Interviewer: What is the target, and where is its site?

Designer: It is a baseplate wedge protein from unclassified Cleopatravirinae, possibly just one domain. Our 63-residue minibinder lies against a strand near its C-terminus and the neighbouring loops. Every structure and change in binding here is predicted, not measured.

Interviewer: The target reads: MMKICSKCKVPQDEANFHKSSSWCKLCKSLKYRAEYKSAPLSERPSRNIERERELNTARTKKHAKLNPKKRAARVAVRGMIPPVRCMGCCLEKKLEAHHDDYNKPKVVRWLCKECHTSWHMNNTPIE

The starting binder reads: MIRKFYAYILDENGFPMMAIAGVEADVEPDDPGKIIEYEGKRYVVEELMFEYDPPVIVLRELQ

Predicted starting complex, target first:
Amino acid sequence: MMKICSKCKVPQDEANFHKSSSWCKLCKSLKYRAEYKSAPLSERPSRNIERERELNTARTKKHAKLNPKKRAARVAVRGMIPPVRCMGCCLEKKLEAHHDDYNKPKVVRWLCKECHTSWHMNNTPIE
Amino acid sequence: MIRKFYAYILDENGFPMMAIAGVEADVEPDDPGKIIEYEGKRYVVEELMFEYDPPVIVLRELQ
């Protein structure tokens, strides 16, 4: 039996839905995959954060010289767990933290490279 | 107790459109449905996930 997902509007087999769900399993996974990717116990990616911190330090020194507010914003989101899906296009992709406003360093949109580039082509971040 | 959450803000279709680190809220695990205020806007707590560090809160703006 075909069922239409309320989120993506794609007709799909009922097997692609959890019981009583109007969203297909893929659309619903955006919220829950962020949970699954994070280890809730001691598996939080603290060690990955430390290695990421070391690798980012060289790049950050170069950028911090030019844009201290941008650097502070990127530091403020370090350690956040990105969702599975891009907040621009809803596709499962590798995501980058994006700031509309560098004065609000804790407010981010997680965008794929394509959506992030498109945003900058059409917009200028508030500084 | 007041805790700092990693927040997802939903759009009108229930899709996350924004994440906000360090949202302080006085919510407990059985508080989905509670209304909170953040930066002059009212939100319904849609989900709470305390198994993460920081815990995650999912918010939908009230119109």

How do they meet?

Designer: The binder's second strand pairs with the target, Ala19 and Ala21 making backbone hydrogen bonds to target Val108 and Lys106. Each step mutates the best binder so far, the parent sequence.

Interviewer: We begin with p.Phe15Leu, p.Met18Gln and p.Asp53Tyr. Phe15 touches target Cys90, Met18 touches target Val107, and Asp53 has no steady partner. Does binding improve, suffer or hold?

Designer: It is predicted to suffer, and no reliable pose emerges. Polar glutamine may suit valine's greasy surface poorly.

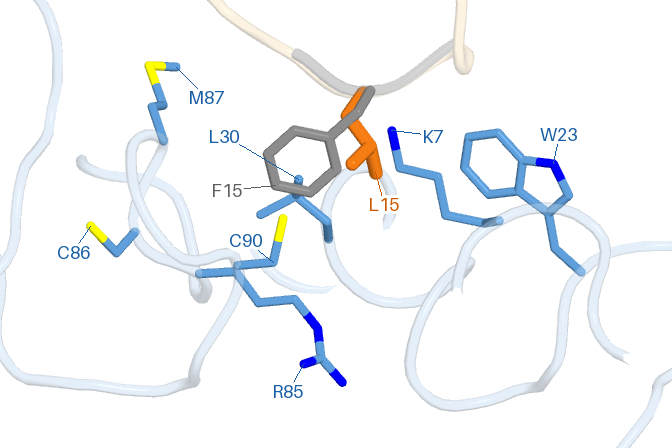
Mutation p.Phe15Leu near target Met87 and Cys90, with old side chains gray, new ones orange and target residues blue. Throughout, dashed lines are the polar contacts of just the one model drawn; a bond that most other predictions lack is treated as absent in the text.

Interviewer: Next come p.Leu10Phe, p.Pro16Val and p.Glu51Asp. Only Pro16 reaches the target, grazing Met87. True or false: affinity rises.

Designer: False; predicted affinity falls. The pose is uncertain, so contacts cannot say why.

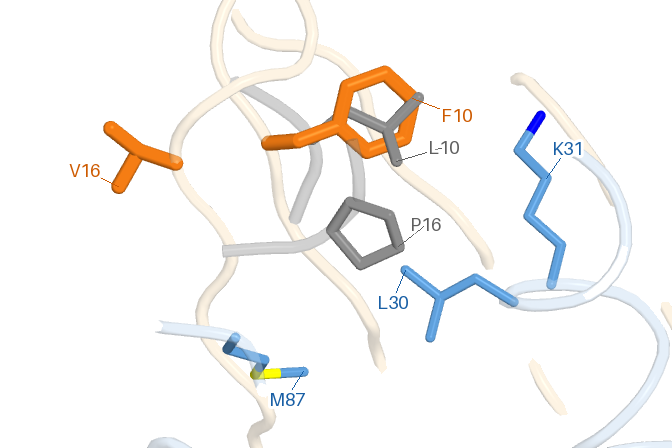
Mutations p.Pro16Val and p.Leu10Phe with target Leu30, Lys31 and Met87.

Interviewer: Do p.Asp11Asn, p.Ile20Asn and p.Glu47Leu help? Of these positions, only Ile20 has a partner, target Val107.

Designer: No, expected affinity drops, with no dependable pose. Asparagine may sacrifice useful hydrophobic packing at 20.

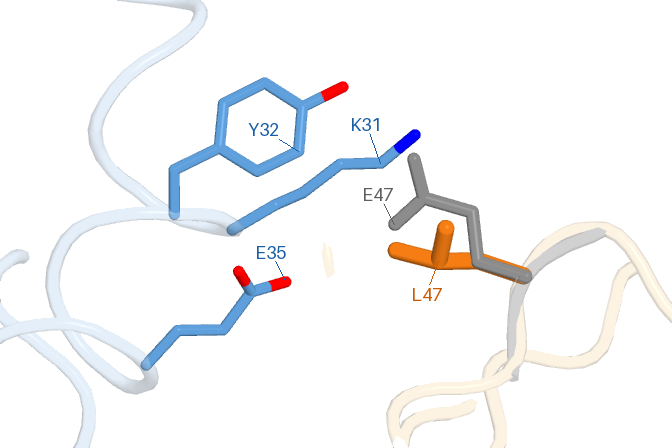
Mutation p.Glu47Leu with target Lys31, Tyr32 and Glu35.

Interviewer: Estimate p.Tyr6Arg, p.Met17Ile and p.Ala19Gln. On the target, Tyr6 touches Met80 and hydrogen-bonds to Trp110, Met17 grazes Met87 and Arg109, and Ala19 pairs with Val108.

Designer: Predicted binding improves greatly, making this the parent sequence. The binder shifts: Arg6 meets target Ile81, Ile17's backbone bonds to target Arg109, and Met18 packs there too. Gln19 keeps the pairing, lies against target Met80 and Trp110, and hydrogen-bonds to Trp110 and the Ile81 backbone. Its amide plausibly satisfies polar groups alanine cannot reach, though the three mutations share the credit.

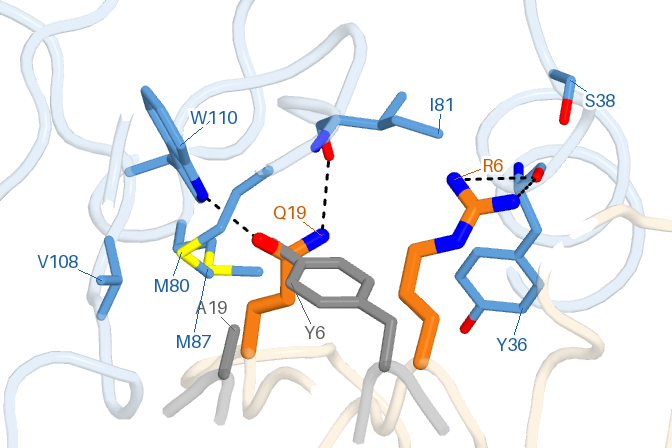
Mutations p.Ala19Gln and p.Tyr6Arg with target Met80, Ile81, Val108 and Trp110.

Interviewer: True or false: p.Arg6Tyr, p.Phe15Arg and p.Tyr52Pro boost affinity. The old residues touch, respectively, target Ile81, Met87 with Cys90, and Tyr36.

Designer: False; modelled affinity declines. In a shifted pose, Tyr6 bonds to the target's Gly79 backbone, Arg15 keeps only Cys90, and Pro52 loses its partner. New contacts elsewhere apparently fail to compensate.

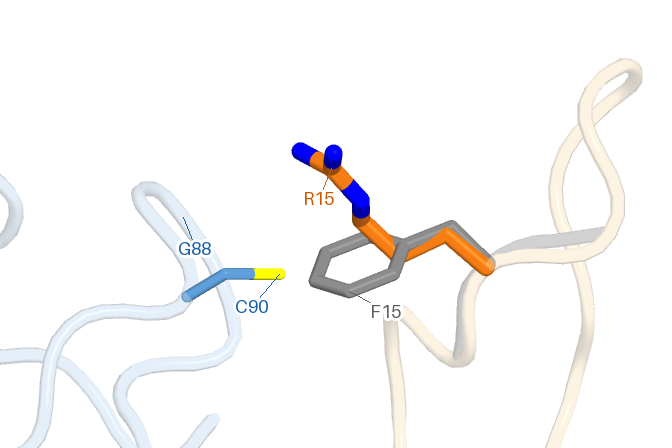
Mutation p.Phe15Arg with target Gly88 and Cys90.

Interviewer: Do p.Arg6His, p.Asn13Trp and p.Tyr52Leu help? Arg6 touches target Ile81, Tyr52 target Tyr36, and Asn13 nothing steadily.

Designer: No, predicted affinity drops sharply. The binder moves, Leu52 retains Tyr36, Trp13 finds no partner, and His6 only brushes target Met80. Losing arginine's reach may contribute.

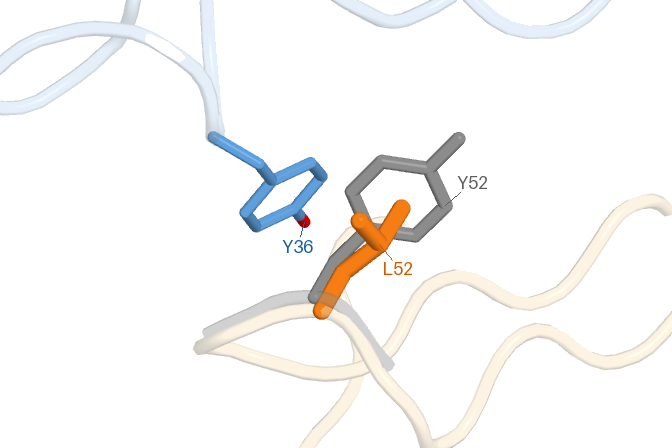
Mutation p.Tyr52Leu with target Tyr36.

Interviewer: Estimate p.Gly14Ala, p.Pro16Ala and p.Glu47Asp. Their only prior contact is Pro16 grazing target Met87.

Designer: Binding is predicted to weaken greatly, without a trustworthy pose. Glycine and proline may shape this binder loop, something contacts would not reveal.

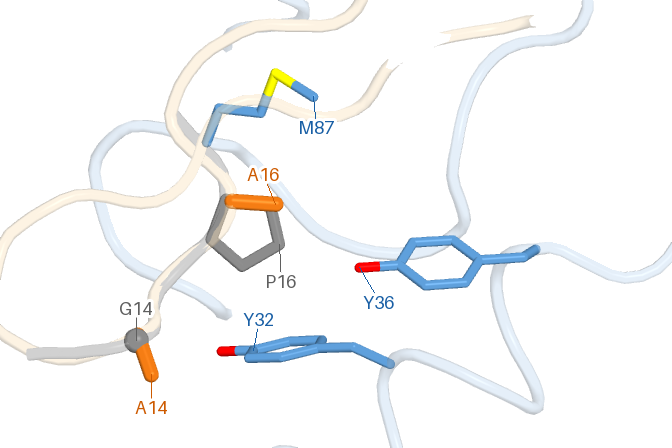
Mutations p.Gly14Ala and p.Pro16Ala with target Tyr32, Tyr36 and Met87.

Interviewer: True or false: p.Gly22Asp, p.Tyr38Trp, p.Glu39Asp and p.Val58Met raise affinity. Only Glu39 has a steady contact, a salt bridge to target Lys104.

Designer: True; computed affinity rises, and all four enter the parent sequence. Asp39 keeps that bridge and Asp22 adds one to target Lys106. Trp38 reaches target Val107, while Met58 meets target Tyr32 and Tyr36. Complementary charge and extra hydrophobic contact could both help.

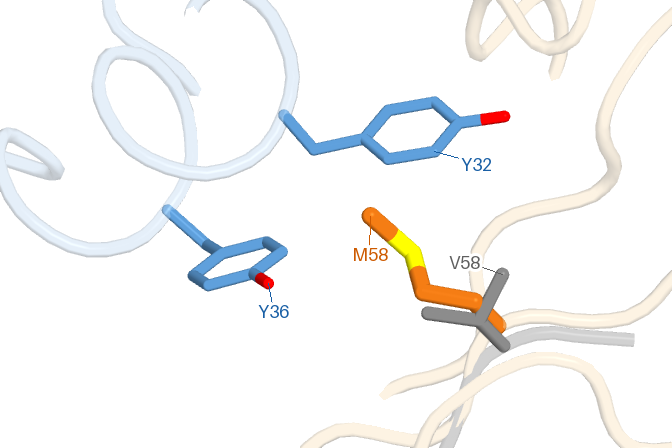
Mutation p.Val58Met with target Tyr32 and Tyr36.

Interviewer: Do p.Arg6Tyr, p.Phe15Arg, p.Asp31Ser and p.Met49Lys help? Arg6 touches target Ile81, Phe15 now target Trp23, and Met49 target Tyr36; Asp31 is free.

Designer: No, expected affinity falls. The pose changes, Arg15 meets target Cys90, and Tyr6 only skims target residues 79 to 81. Ser31 and Lys49 have no partners, and Tyr52 leaves target Tyr36. Weaker packing at 6 may matter.

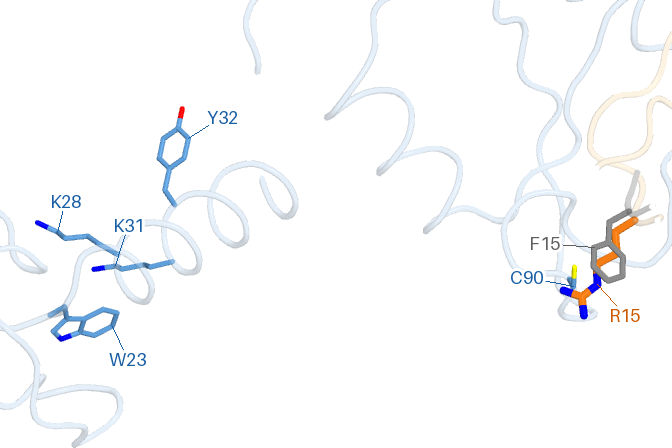
Mutation p.Phe15Arg with target Trp23, Tyr32 and Cys90.

Interviewer: Estimate p.Phe15His, p.Val23Leu and p.Met49Lys. Phe15 touches target Trp23, Met49 target Tyr36, and Val23 nothing steadily.

Designer: Predicted binding improves, so this becomes the parent sequence. The binder resettles with His15 on target Cys90, while Leu23 and Lys49 lack partners. Several contacts disappear, including Tyr52's with target Tyr36, so contacts do not explain the gain.

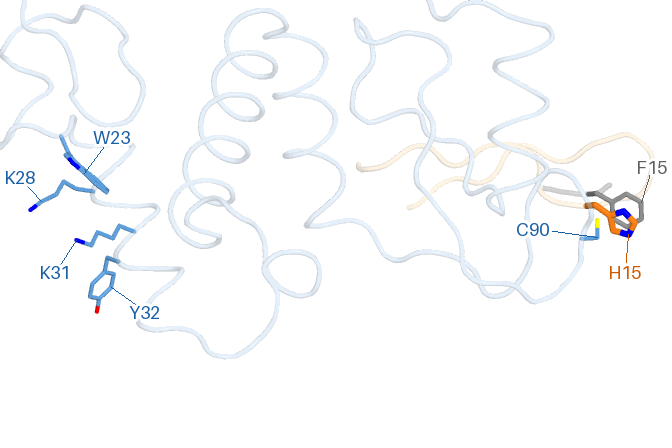
Mutation p.Phe15His with target Trp23, Tyr32 and Cys90.

Interviewer: True or false: p.Pro16His, p.Gln19Val and p.Ala21Met raise affinity. Pro16 grazes target Met87, Gln19 holds its hydrogen-bond network, and Ala21 touches target Met80 and Lys106.

Designer: False; predicted affinity falls. His16 and Met21 keep similar contacts in a shifted pose, but Arg6 leaves target Ile81. Val19 packs against target Met87 and Val108, preserving strand pairing. It cannot make glutamine's side-chain hydrogen bonds, a likely cost.

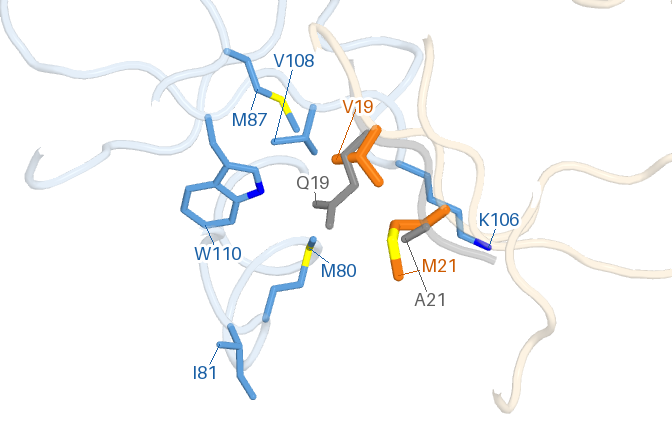
Mutations p.Gln19Val and p.Ala21Met with target Met80, Ile81, Lys106 and Trp110.

Interviewer: Do p.His15Leu, p.Gln19Asp and p.Ile20Gln help? His15 touches target Cys90, Gln19 bonds to target Ile81, Val108 and Trp110, and Ile20 touches target Val107.

Designer: No, modelled affinity plunges, and no convincing pose remains. Aspartate lacks glutamine's length and donor group, and a polar residue at 20 may again be unwelcome.

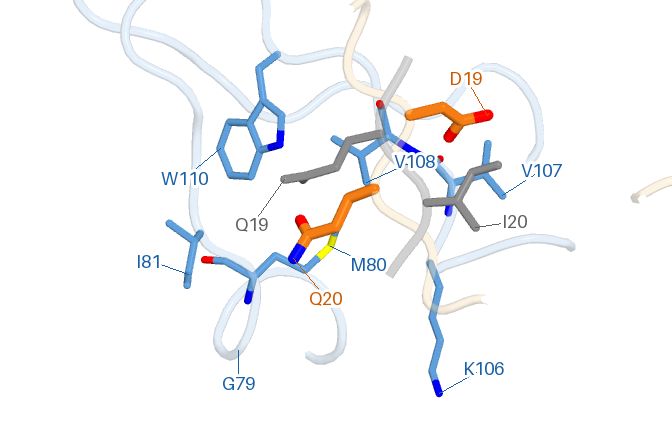
Mutations p.Gln19Asp and p.Ile20Gln with target Ile81, Val107 and Trp110.

Interviewer: Estimate p.Arg6Lys, p.Ile17Met and p.Trp38Glu. The old residues contact target Ile81, Arg109 and Val107, respectively.

Designer: Binding is predicted to suffer badly. Met17 keeps the backbone bond as the pose moves, but Lys6 scarcely reaches target Ile81, Gln19 loses its bond there, and Glu38 has no partner. Uncovering target Val107 and loosening the hold on Ile81 may both hurt.

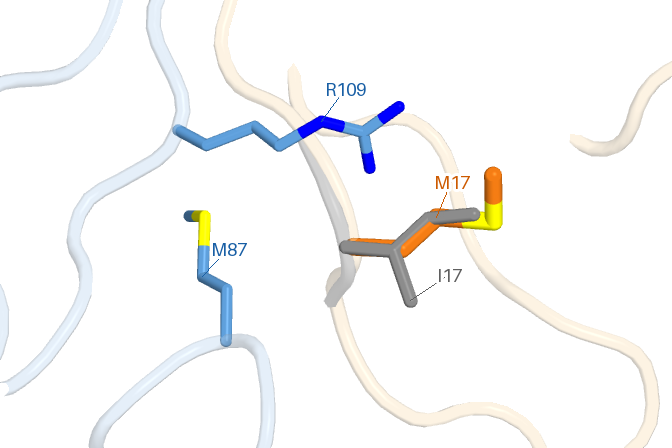
Mutation p.Ile17Met with target Met87 and Arg109.

Interviewer: True or false: p.Tyr8Leu, p.Met18Tyr and p.Ala21Trp boost affinity. Tyr8 touches target Met87, Met18 target Val107 and Arg109, and Ala21 target Met80 and Lys106.

Designer: False; expected affinity falls steeply, although Tyr18 adds a hydrogen bond to target Asp100. Leu8 only grazes Met87, Trp21 stops packing against Lys106, and Gln19 leaves Met80. Bulkier strand residues may force the accompanying shift.

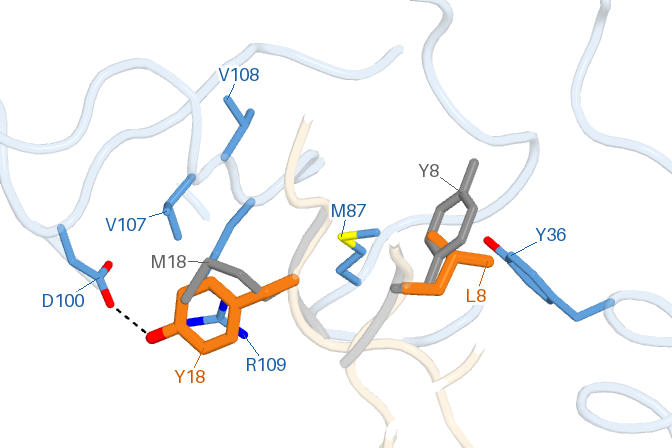
Mutations p.Met18Tyr and p.Tyr8Leu with target Met87, Asp100, Val107 and Arg109.

Interviewer: Do p.Arg6Val, p.Ile17Leu and p.Ile20Leu help? The old residues contact target Ile81, Arg109 and Val107, respectively.

Designer: No, predicted affinity drops heavily. The pose shifts and both leucines keep their contacts, but Val6 has none. Valine may be too short, and isoleucine's branching may support the strand better than leucine's.

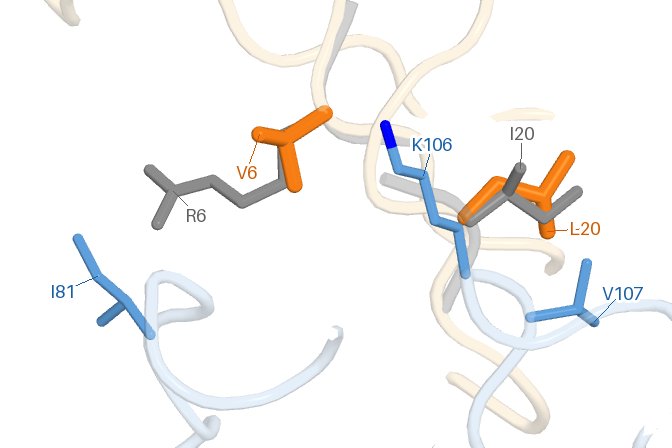
Mutations p.Ile20Leu and p.Arg6Val with target Ile81, Lys106 and Val107.

Interviewer: Estimate p.Arg6Tyr, p.Ala21Met and p.Asp39Glu. Arg6 touches target Ile81, Ala21 target Met80 and Lys106, and Asp39 bridges to target Lys104.

Designer: Predicted binding weakens. Tyr6 bonds to the Ile81 backbone, Met21 adds target Gly79, and Glu39 keeps the bridge. The binder moves, but these contacts do not account for the decline.

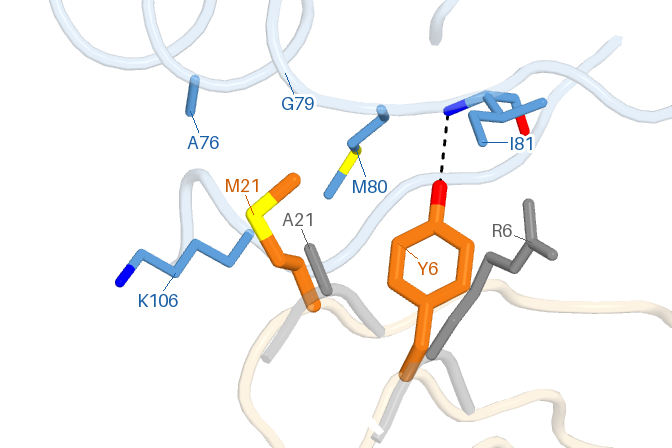
Mutations p.Ala21Met and p.Arg6Tyr with target Gly79, Met80, Ile81 and Lys106.

Interviewer: Which design is best overall?

Designer: The one completed by p.Phe15His, p.Val23Leu and p.Met49Lys. It is predicted to bind far better than the start, with a confidently modelled interface.

Its sequence is: MIRKFRAYILDENGHPIMQIADLEADVEPDDPGKIIEWDGKRYVVEELKFEYDPPVIMLRELQ

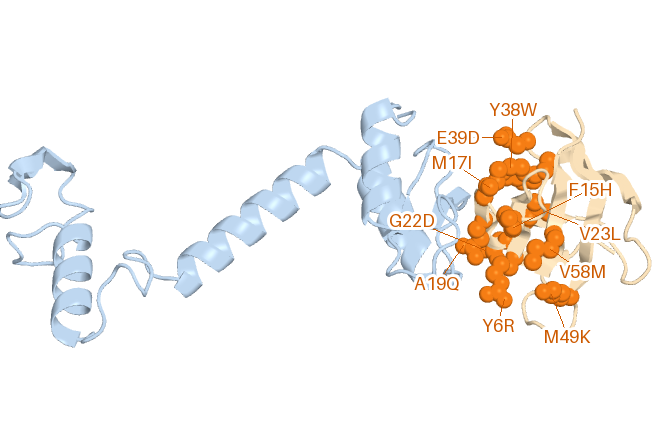
The final complex, target pale blue and binder pale orange, with side chains that differ from the start as orange spheres.

Interviewer: What does this target want?

Designer: The predictions favor a binder strand hydrogen-bonded to target Lys106, Val108 and Arg109, with Ile17 branched, Ala21 small, and Gln19's amide reaching target Ile81 and Trp110. Hydrophobic Met18, Ile20 and Trp38 cover target Val107, while acidic Asp22 and Asp39 face target Lys106 and Lys104. Arg6, Tyr8 and His15 rest against target Ile81, Met87 and Cys90.

They disfavor polar replacements around target Val107, bulk at binder position 21, and replacing the binder's Arg6, Pro16 or Gln19. Since mutations always come in groups, each preference remains an inference.